The target is thioredoxin from Actinomycetes.

Target sequence: MPDDTAGLIELRAEDFEDVLAGNDFLVINFGASWCGPCRAFRTAYTDTADENRDITFALVDVEKQPELRTAFDVEAIPKIAVLRGGALVFAHEGALPEEALQDVLRQVRELDVEELRRAAAASRA

Starting minibinder sequence: SREAIRRILRRFIRELRDAIRRGDDIADFLRYFLRNFTPEQEREILRASSRREALRLLARFFHRAAQRYFRENGLAGYADALIFFFRFLRRV

Computed backbone of the complex, before any changes:
Amino acid sequence: MPDDTAGLIELRAEDFEDVLAGNDFLVINFGASWCGPCRAFRTAYTDTADENRDITFALVDVEKQPELRTAFDVEAIPKIAVLRGGALVFAHEGALPEEALQDVLRQVRELDVEELRRAAAASRA
Amino acid sequence: SREAIRRILRRFIRELRDAIRRGDDIADFLRYFLRNFTPEQEREILRASSRREALRLLARFFHRAAQRYFRENGLAGYADALIFFFRFLRRV
């Protein structure tokens, strides 16, 4: 795993599966170094990560990680994806104010993760 | 080239069928995808201007099918479907 600063992981194609498997509550911020709105959003994202240290926050540079960009069908940046309990529970293209991102996470925390897992298992049967 | 795109799509379908035969956790979703993958979608992929555009179209169709299937059948399998598709992208 790349070194973690303030709970942020720089996610790469080679790390993706391990990060997804090891983190039941994962937030991904898709961006690029040339993207002004992505840079402006970075403060809100970092502050949110600092306040939610039980959640894994990742960054993806879509220019360096084309497979991840394609896999998540990223059309516009910044894009936020939230994965919880094996489900993609939130996706949004565009920057969010910190308060909005915190509200999304509060709602995701209220999801019944065990019910999500049982439903998936029952669907396979 | 169009031949390269055709090979990519044929490989994707083969990998789907292999995963179904193995009984992978997402086999039911993969069957759903195959049943609902239309001739129009196939033609759109085959007409793509580049290999990269063909893969983007395939990803879009795969995601739309996954969103629909897992919304109706429980959301938790979405990550596994994403990993399946991601592994395919890494191989091509």

All structures and binding effects described here are computed, not measured.

## Step 1: Binder positions 56 and 59

If the binder undergoes the substitutions arginine 56 to lysine and alanine 59 to proline, its complex with the target is predicted to form far less readily. Arg56 grazes the target's Thr70, whereas lysine finds no steady partner. Pro59 touches Thr70 just as alanine does, but proline cannot donate a backbone hydrogen bond and may distort helix 4. The starting sequence remains the best design so far.

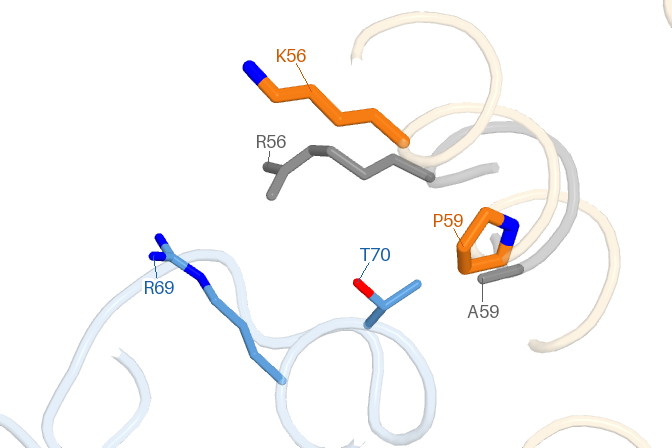
Arginine 56 to lysine and alanine 59 to proline near the target's Arg69 and Thr70, with old side chains gray, new ones orange and target residues blue. Throughout, dashed lines are the polar contacts of just the one model drawn; some don't hold up in repeat predictions, and the text doesn't count them.

## Step 2: Binder position 89

On the matter of leucine 89 to asparagine, predicted binding suffers greatly. Leu89, in helix 5, rests against the target's Glu67, Thr70 and Ala71. With asparagine, the binder cannot be placed reliably, which suggests that this patch needs a nonpolar partner. Leucine stays.

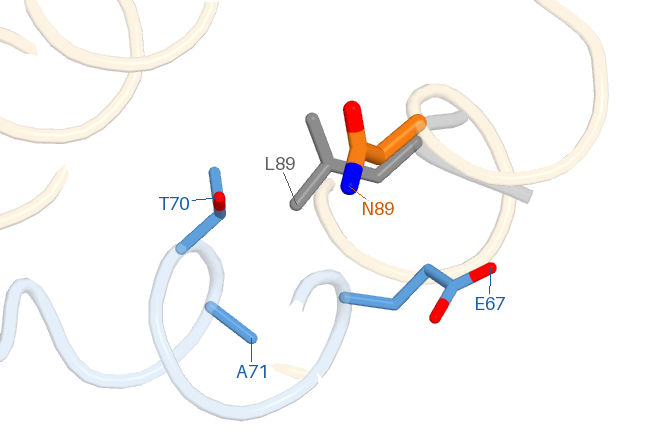
Leucine 89 to asparagine beside the target's Glu67, Thr70 and Ala71.

## Step 3: Binder positions 79 and 86

Here alanine 79 to valine and phenylalanine 86 to leucine are examined together. Computed binding is diminished. Val79 keeps the backbone hydrogen bond to the target's Gly86 and also reaches its Leu20. Leu86 retains the target's Phe16, Glu67, Leu68 and Ala71 but loses Ala13. Leucine may underfill the ring's site, though valine could also be responsible. Neither is kept.

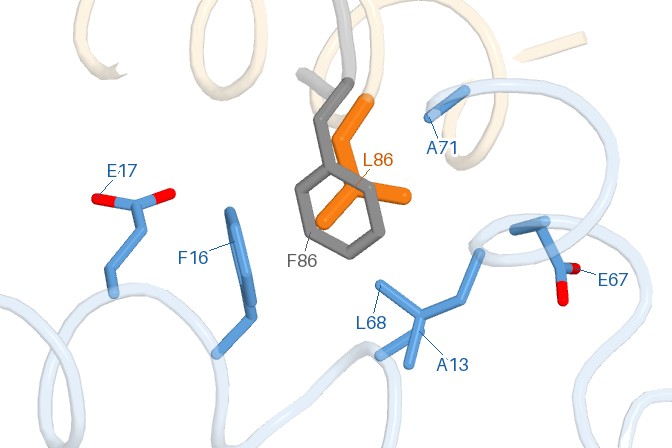
Phenylalanine 86 to leucine among the target's Ala13, Phe16, Glu67, Leu68 and Ala71.

## Step 4: Binder positions 76 and 86

With alanine 76 to methionine and phenylalanine 86 to proline, the complex is expected to form much less readily. Ala76 lies in a loop against the target's Ala120, and the variant has no dependable docked position. Proline removes a broadly engaged ring and probably disrupts helix 5, while methionine's share is unknown. Both are dropped.

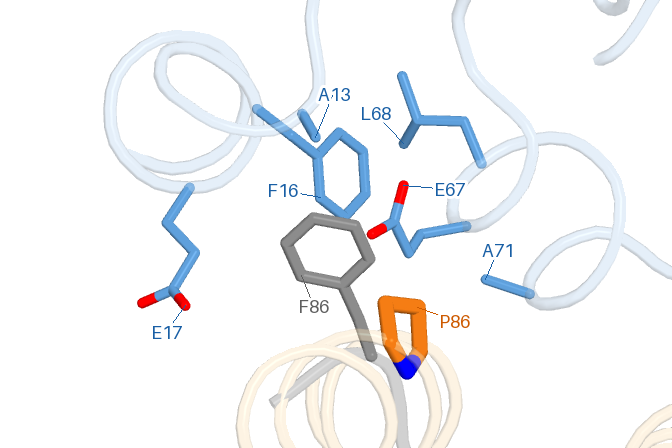
Phenylalanine 86 to proline near the target's Phe16, Leu68 and Ala71, with the variant laid onto the earlier pose.

## Step 5: Binder positions 82 and 90

As for leucine 82 to alanine and arginine 90 to histidine, predicted binding suffers severely. Leu82 nestles against the target's Phe16, Ala71 and Phe72, while Arg90 lies along its Ala13 and Glu67. Shortening both leaves the binding mode uncertain, plausibly because alanine opens a gap beside the target's aromatic rings. The pair is discarded.

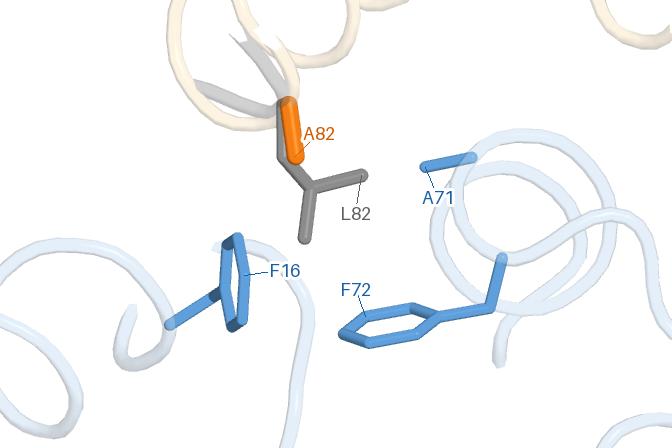
Leucine 82 to alanine near the target's Phe16, Ala71 and Phe72, with the variant laid onto the earlier pose.

## Step 6: Binder position 75

Here leucine 75 to methionine is examined. Modelled binding is greatly diminished by it. From its loop, Leu75 leans on the target's Leu116, whereas methionine only brushes target residues Gly86, Ala87 and Leu88. Both side chains are hydrophobic, so the branched, less flexible shape of leucine may be what matters. Leucine is retained.

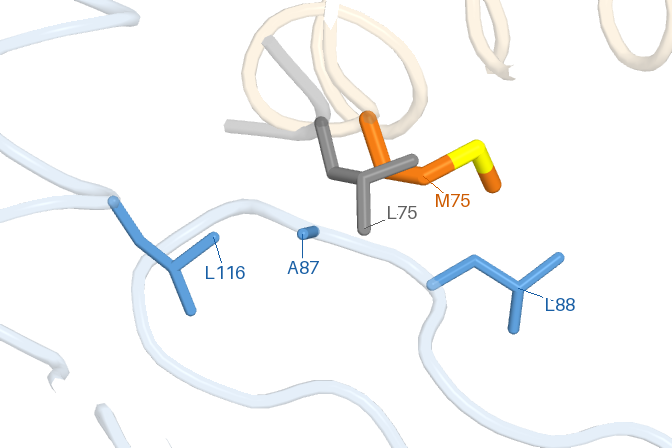
Leucine 75 to methionine near the target's Ala87, Leu88 and Leu116.

## Step 7: Binder position 89

If the binder undergoes leucine 89 to lysine, the complex is predicted to form far less readily. A salt bridge to the target's Glu67 might seem possible, but no reliable arrangement emerges. Together with the asparagine result, this suggests that position 89 should cover the target's Thr70 and Ala71 with nonpolar surface. Lysine is not kept.

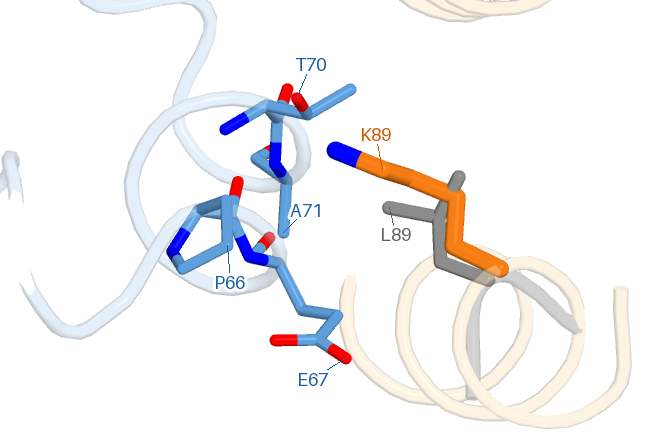
Leucine 89 to lysine near the target's Glu67, Thr70 and Ala71, with the variant laid onto the earlier pose.

## Step 8: Binder positions 60 and 78

On the matter of arginine 60 to alanine and tyrosine 78 to phenylalanine, computed binding is essentially unaffected. Alanine gives up salt bridges to the target's Asp73 and Glu75. Phe78 preserves tyrosine's contact with the target's Leu88 and its backbone hydrogen bond to Gly86. The salt bridges and the hydroxyl appear dispensable, although a new hydrogen bond from the binder's Arg90 to the target's Ala13 backbone may compensate. The best design so far is unchanged.

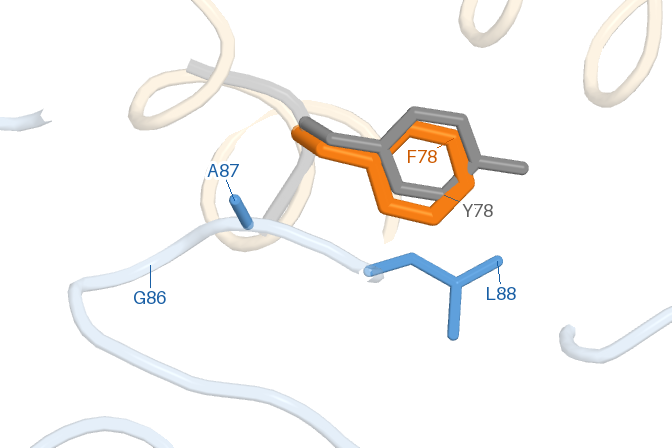
Tyrosine 78 to phenylalanine beside the target's Gly86, Ala87 and Leu88.

## Step 9: Binder positions 77 and 89

Here glycine 77 to serine and leucine 89 to proline are examined. Predicted binding is sharply diminished. Gly77 only skims the target's Gly86, and the variant cannot be docked with any certainty. Losing Leu89 again is a likely cause, with proline adding helix strain, but serine is not tested alone. Neither is carried forward.

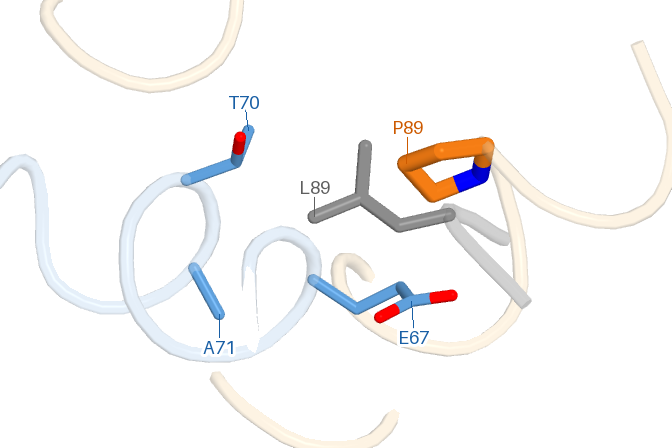
Leucine 89 to proline beside the target's Glu67, Thr70 and Ala71.

## Step 10: Binder positions 25 and 79

With aspartate 25 to proline and alanine 79 to glycine, the complex is expected to form more readily. Pro25, in a loop, touches the target's Arg124 as aspartate does. Gly79 gives up alanine's packing against the target's Gly86 but keeps the backbone hydrogen bond. The contacts do not explain the gain; proline may stiffen its loop, or glycine may ease the approach of the backbones. This becomes the best design so far.

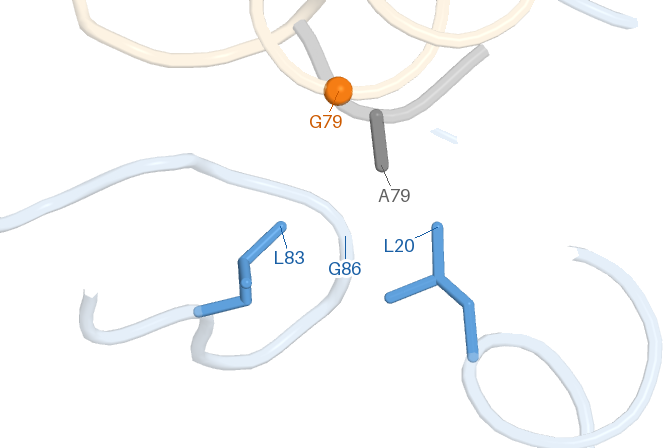
Alanine 79 to glycine near the target's Leu20, Leu83 and Gly86.

## Step 11: Binder position 86

As for phenylalanine 86 to tyrosine, modelled binding suffers greatly. Phe86 now sits among the target's Ala13, Phe16, Glu17, Glu67, Leu68 and Ala71. Adding just a hydroxyl leaves the binder without a trustworthy placement. The site probably offers that group neither room nor a hydrogen-bonding partner, so phenylalanine stays.

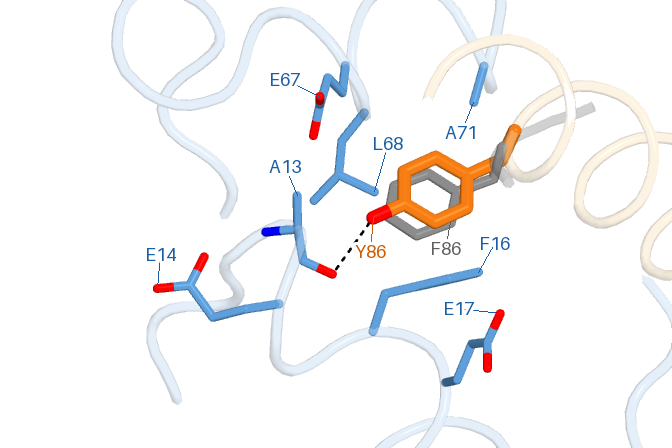
Phenylalanine 86 to tyrosine among the target's Ala13, Phe16, Glu17, Glu67, Leu68 and Ala71.

## Step 12: Binder positions 83 and 85

Here isoleucine 83 to arginine and phenylalanine 85 to tyrosine are examined. Computed binding is much diminished. Ile83 contacts the target's Glu17 and Leu20, while Phe85 lightly touches its Thr70 and Ala71. The variant finds no convincing fit. Either added polar group could be costly to bury, even with the target's Glu17 near the arginine. Both are dropped.

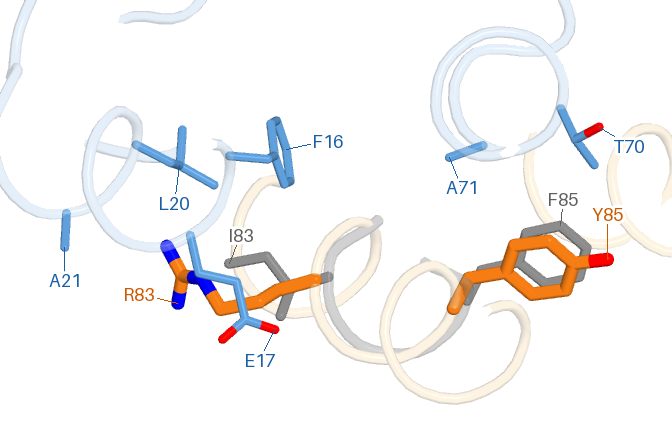
Isoleucine 83 to arginine and phenylalanine 85 to tyrosine near the target's Glu17, Leu20, Thr70 and Ala71.

## Step 13: Binder position 63

If the binder undergoes histidine 63 to phenylalanine, the complex is predicted to form much less readily. His63, in helix 4, hydrogen-bonds to the backbone of the target's Ala71 and lies against Ala71, Phe72 and Asp73. Phenylalanine keeps only the packing against Ala71. Its ring has no hydrogen-bond donor, which probably leaves the target's carbonyl unsatisfied. Histidine stays.

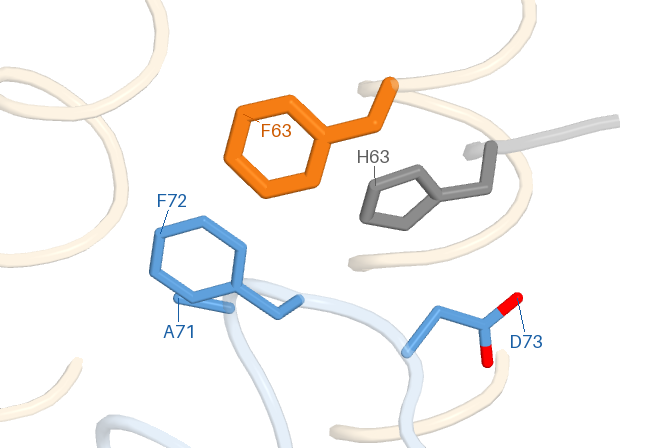
Histidine 63 to phenylalanine beside the target's Ala71, Phe72 and Asp73.

## Step 14: Binder positions 76 and 78

On the matter of alanine 76 to valine and tyrosine 78 to phenylalanine, predicted binding suffers. Val76 trades the target's Ala119 for Leu116 and Ala120. Phe78 still meets the target's Leu88 and makes a backbone hydrogen bond to Gly86, but the binder's Leu82 loses the target's Ala71. Since Phe78 appears tolerated in step 8, the bulkier valine is the likelier cause, though it is not isolated. Neither is kept.

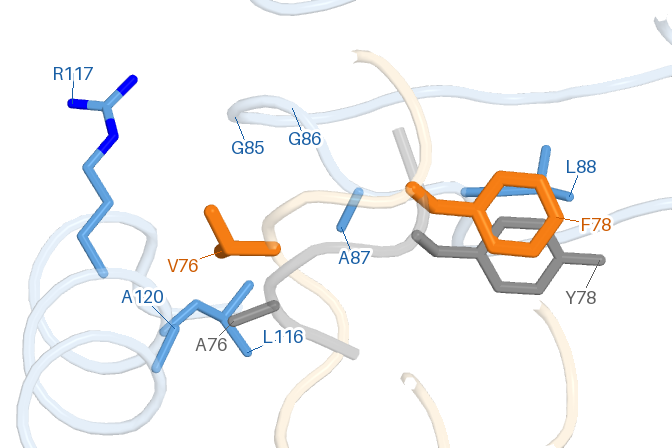
Alanine 76 to valine and tyrosine 78 to phenylalanine near the target's Gly86, Leu88, Leu116 and Ala120.

## Step 15: Binder positions 63 and 75

Here histidine 63 to asparagine and leucine 75 to proline are examined. Modelled binding is diminished. Asn63 keeps the hydrogen bond to the target's Ala71 and the contact with Asp73, but no longer presses against Ala71 or Phe72. Position 75 moves from the target's Val89 to Ala87 and Leu116, and the binder's Leu82 again loses the target's Ala71. Proline may reshape the loop unfavorably, but either substitution could contribute. The pair is set aside.

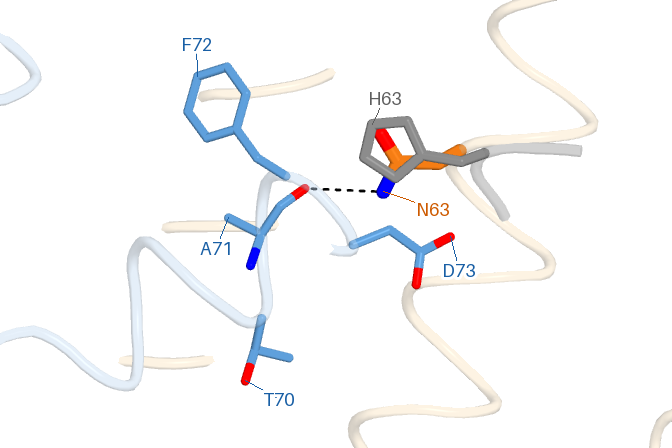
Histidine 63 to asparagine beside the target's Ala71, Phe72 and Asp73.

## Step 16: Binder position 83

With isoleucine 83 to leucine, the complex is expected to form more readily. Leucine keeps the contacts with the target's Glu17 and Leu20 and also reaches Phe16, although the binder's Phe86 loses the target's Glu67. Branching farther from the backbone probably helps leucine meet the aromatic ring, and it also suits a helix better. This is the new best design so far.

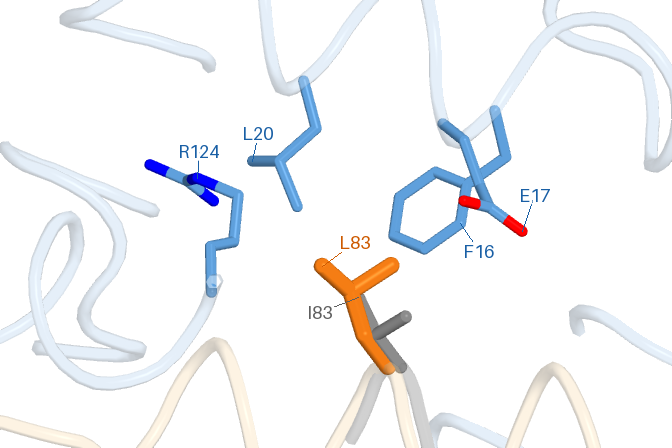
Isoleucine 83 to leucine beside the target's Phe16, Glu17 and Leu20.

## Step 17: Binder position 78

As for tyrosine 78 to arginine, computed binding suffers. Arginine still lies against the target's Leu88, but the binder's Gly79 loses its backbone hydrogen bond to the target's Gly86, and the binder's His63 loses the target's Phe72. A new contact from the binder's Leu82 to the target's Phe16 does not make up for this. An aromatic ring may seat the start of helix 5 better than a flexible, charged chain. Tyrosine stays.

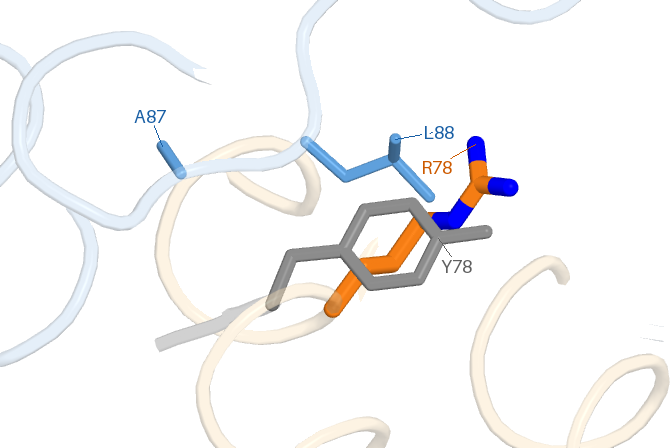
Tyrosine 78 to arginine beside the target's Ala87 and Leu88.

## Step 18: Binder positions 59 and 63

Here alanine 59 to glycine and histidine 63 to asparagine are examined. Predicted binding is enhanced. Gly59 loosens the contact with the target's Thr70, while Asn63 loses Phe72 but preserves the hydrogen bond to Ala71. In helix 5, Phe85 settles against the target's Thr70 and Ala71, and Leu82 exchanges the target's Ala71 for Leu88.

Smaller residues on helix 4 may let its neighbor sit more snugly. Asn63 also appears in step 15 with the opposite outcome, so the credit belongs to the pair. Both enter the best design so far.

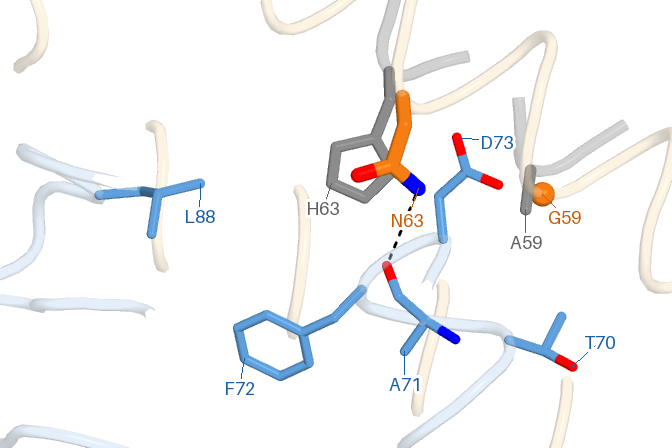
Histidine 63 to asparagine and alanine 59 to glycine near the target's Thr70, Ala71, Phe72 and Asp73.

## Step 19: Binder positions 63 and 83

If the binder undergoes asparagine 63 to phenylalanine and leucine 83 to isoleucine, the complex is predicted to form far less readily. Phe63 touches the target's Ala71 without hydrogen-bonding to it, and Ile83 meets the target's Leu20 in place of Phe16. The whole binder shifts, and the binder's Tyr78 now hydrogen-bonds to the target's Ala71 backbone, evidently without repairing the loss. The outcome agrees with steps 13 and 16, and neither substitution is kept.

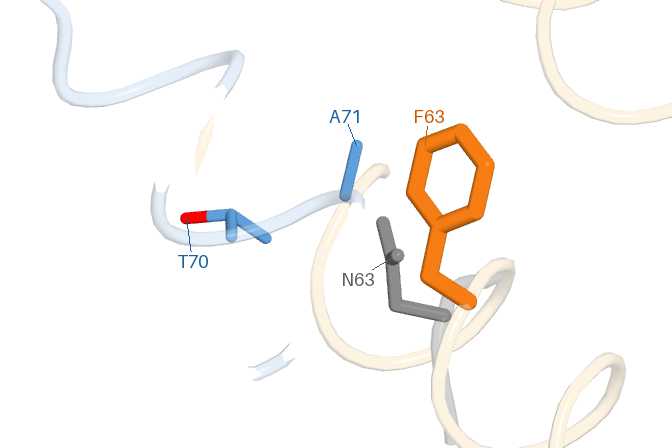
Asparagine 63 to phenylalanine near the target's Thr70 and Ala71, with the old binder laid onto the new pose.

## The final design and the target's preferences

The best design overall comes from step 18 and is predicted to bind far better than the start, with a confidently modelled interface. It carries aspartate 25 to proline, alanine 59 to glycine, histidine 63 to asparagine, alanine 79 to glycine and isoleucine 83 to leucine.

Final sequence: SREAIRRILRRFIRELRDAIRRGDPIADFLRYFLRNFTPEQEREILRASSRREALRLLGRFFNRAAQRYFRENGLAGYGDALLFFFRFLRRV

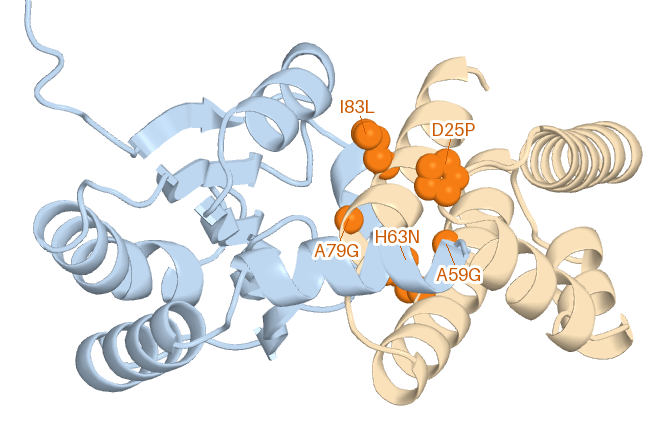
The final complex, with the target pale blue, the binder pale orange and side chains that differ from the start as orange spheres.

The predictions favor a binder whose helix 5 presents well-fitted hydrophobic side chains. These are Phe86 between the target's Phe16 and Leu68, Leu89 over the target's Thr70 and Ala71, Leu83 against the target's Phe16, and probably Leu82 beside the target's Phe72.

Around this core, they favor a hydrogen-bond donor at binder position 63 for the target's Ala71 backbone, an aromatic ring at 78 against the target's Leu88, and a backbone hydrogen bond from 79 to the target's Gly86. Leucine suits binder position 75. Small residues seem to suit 59, 76 and 79, and proline is welcome at 25, though these are tested only in pairs. The salt bridges of the binder's Arg60 appear optional.

The predictions argue against polar or charged groups at binder positions 86 and 89, phenylalanine at 63, methionine at 75, arginine at 78, and probably proline within either contacting helix.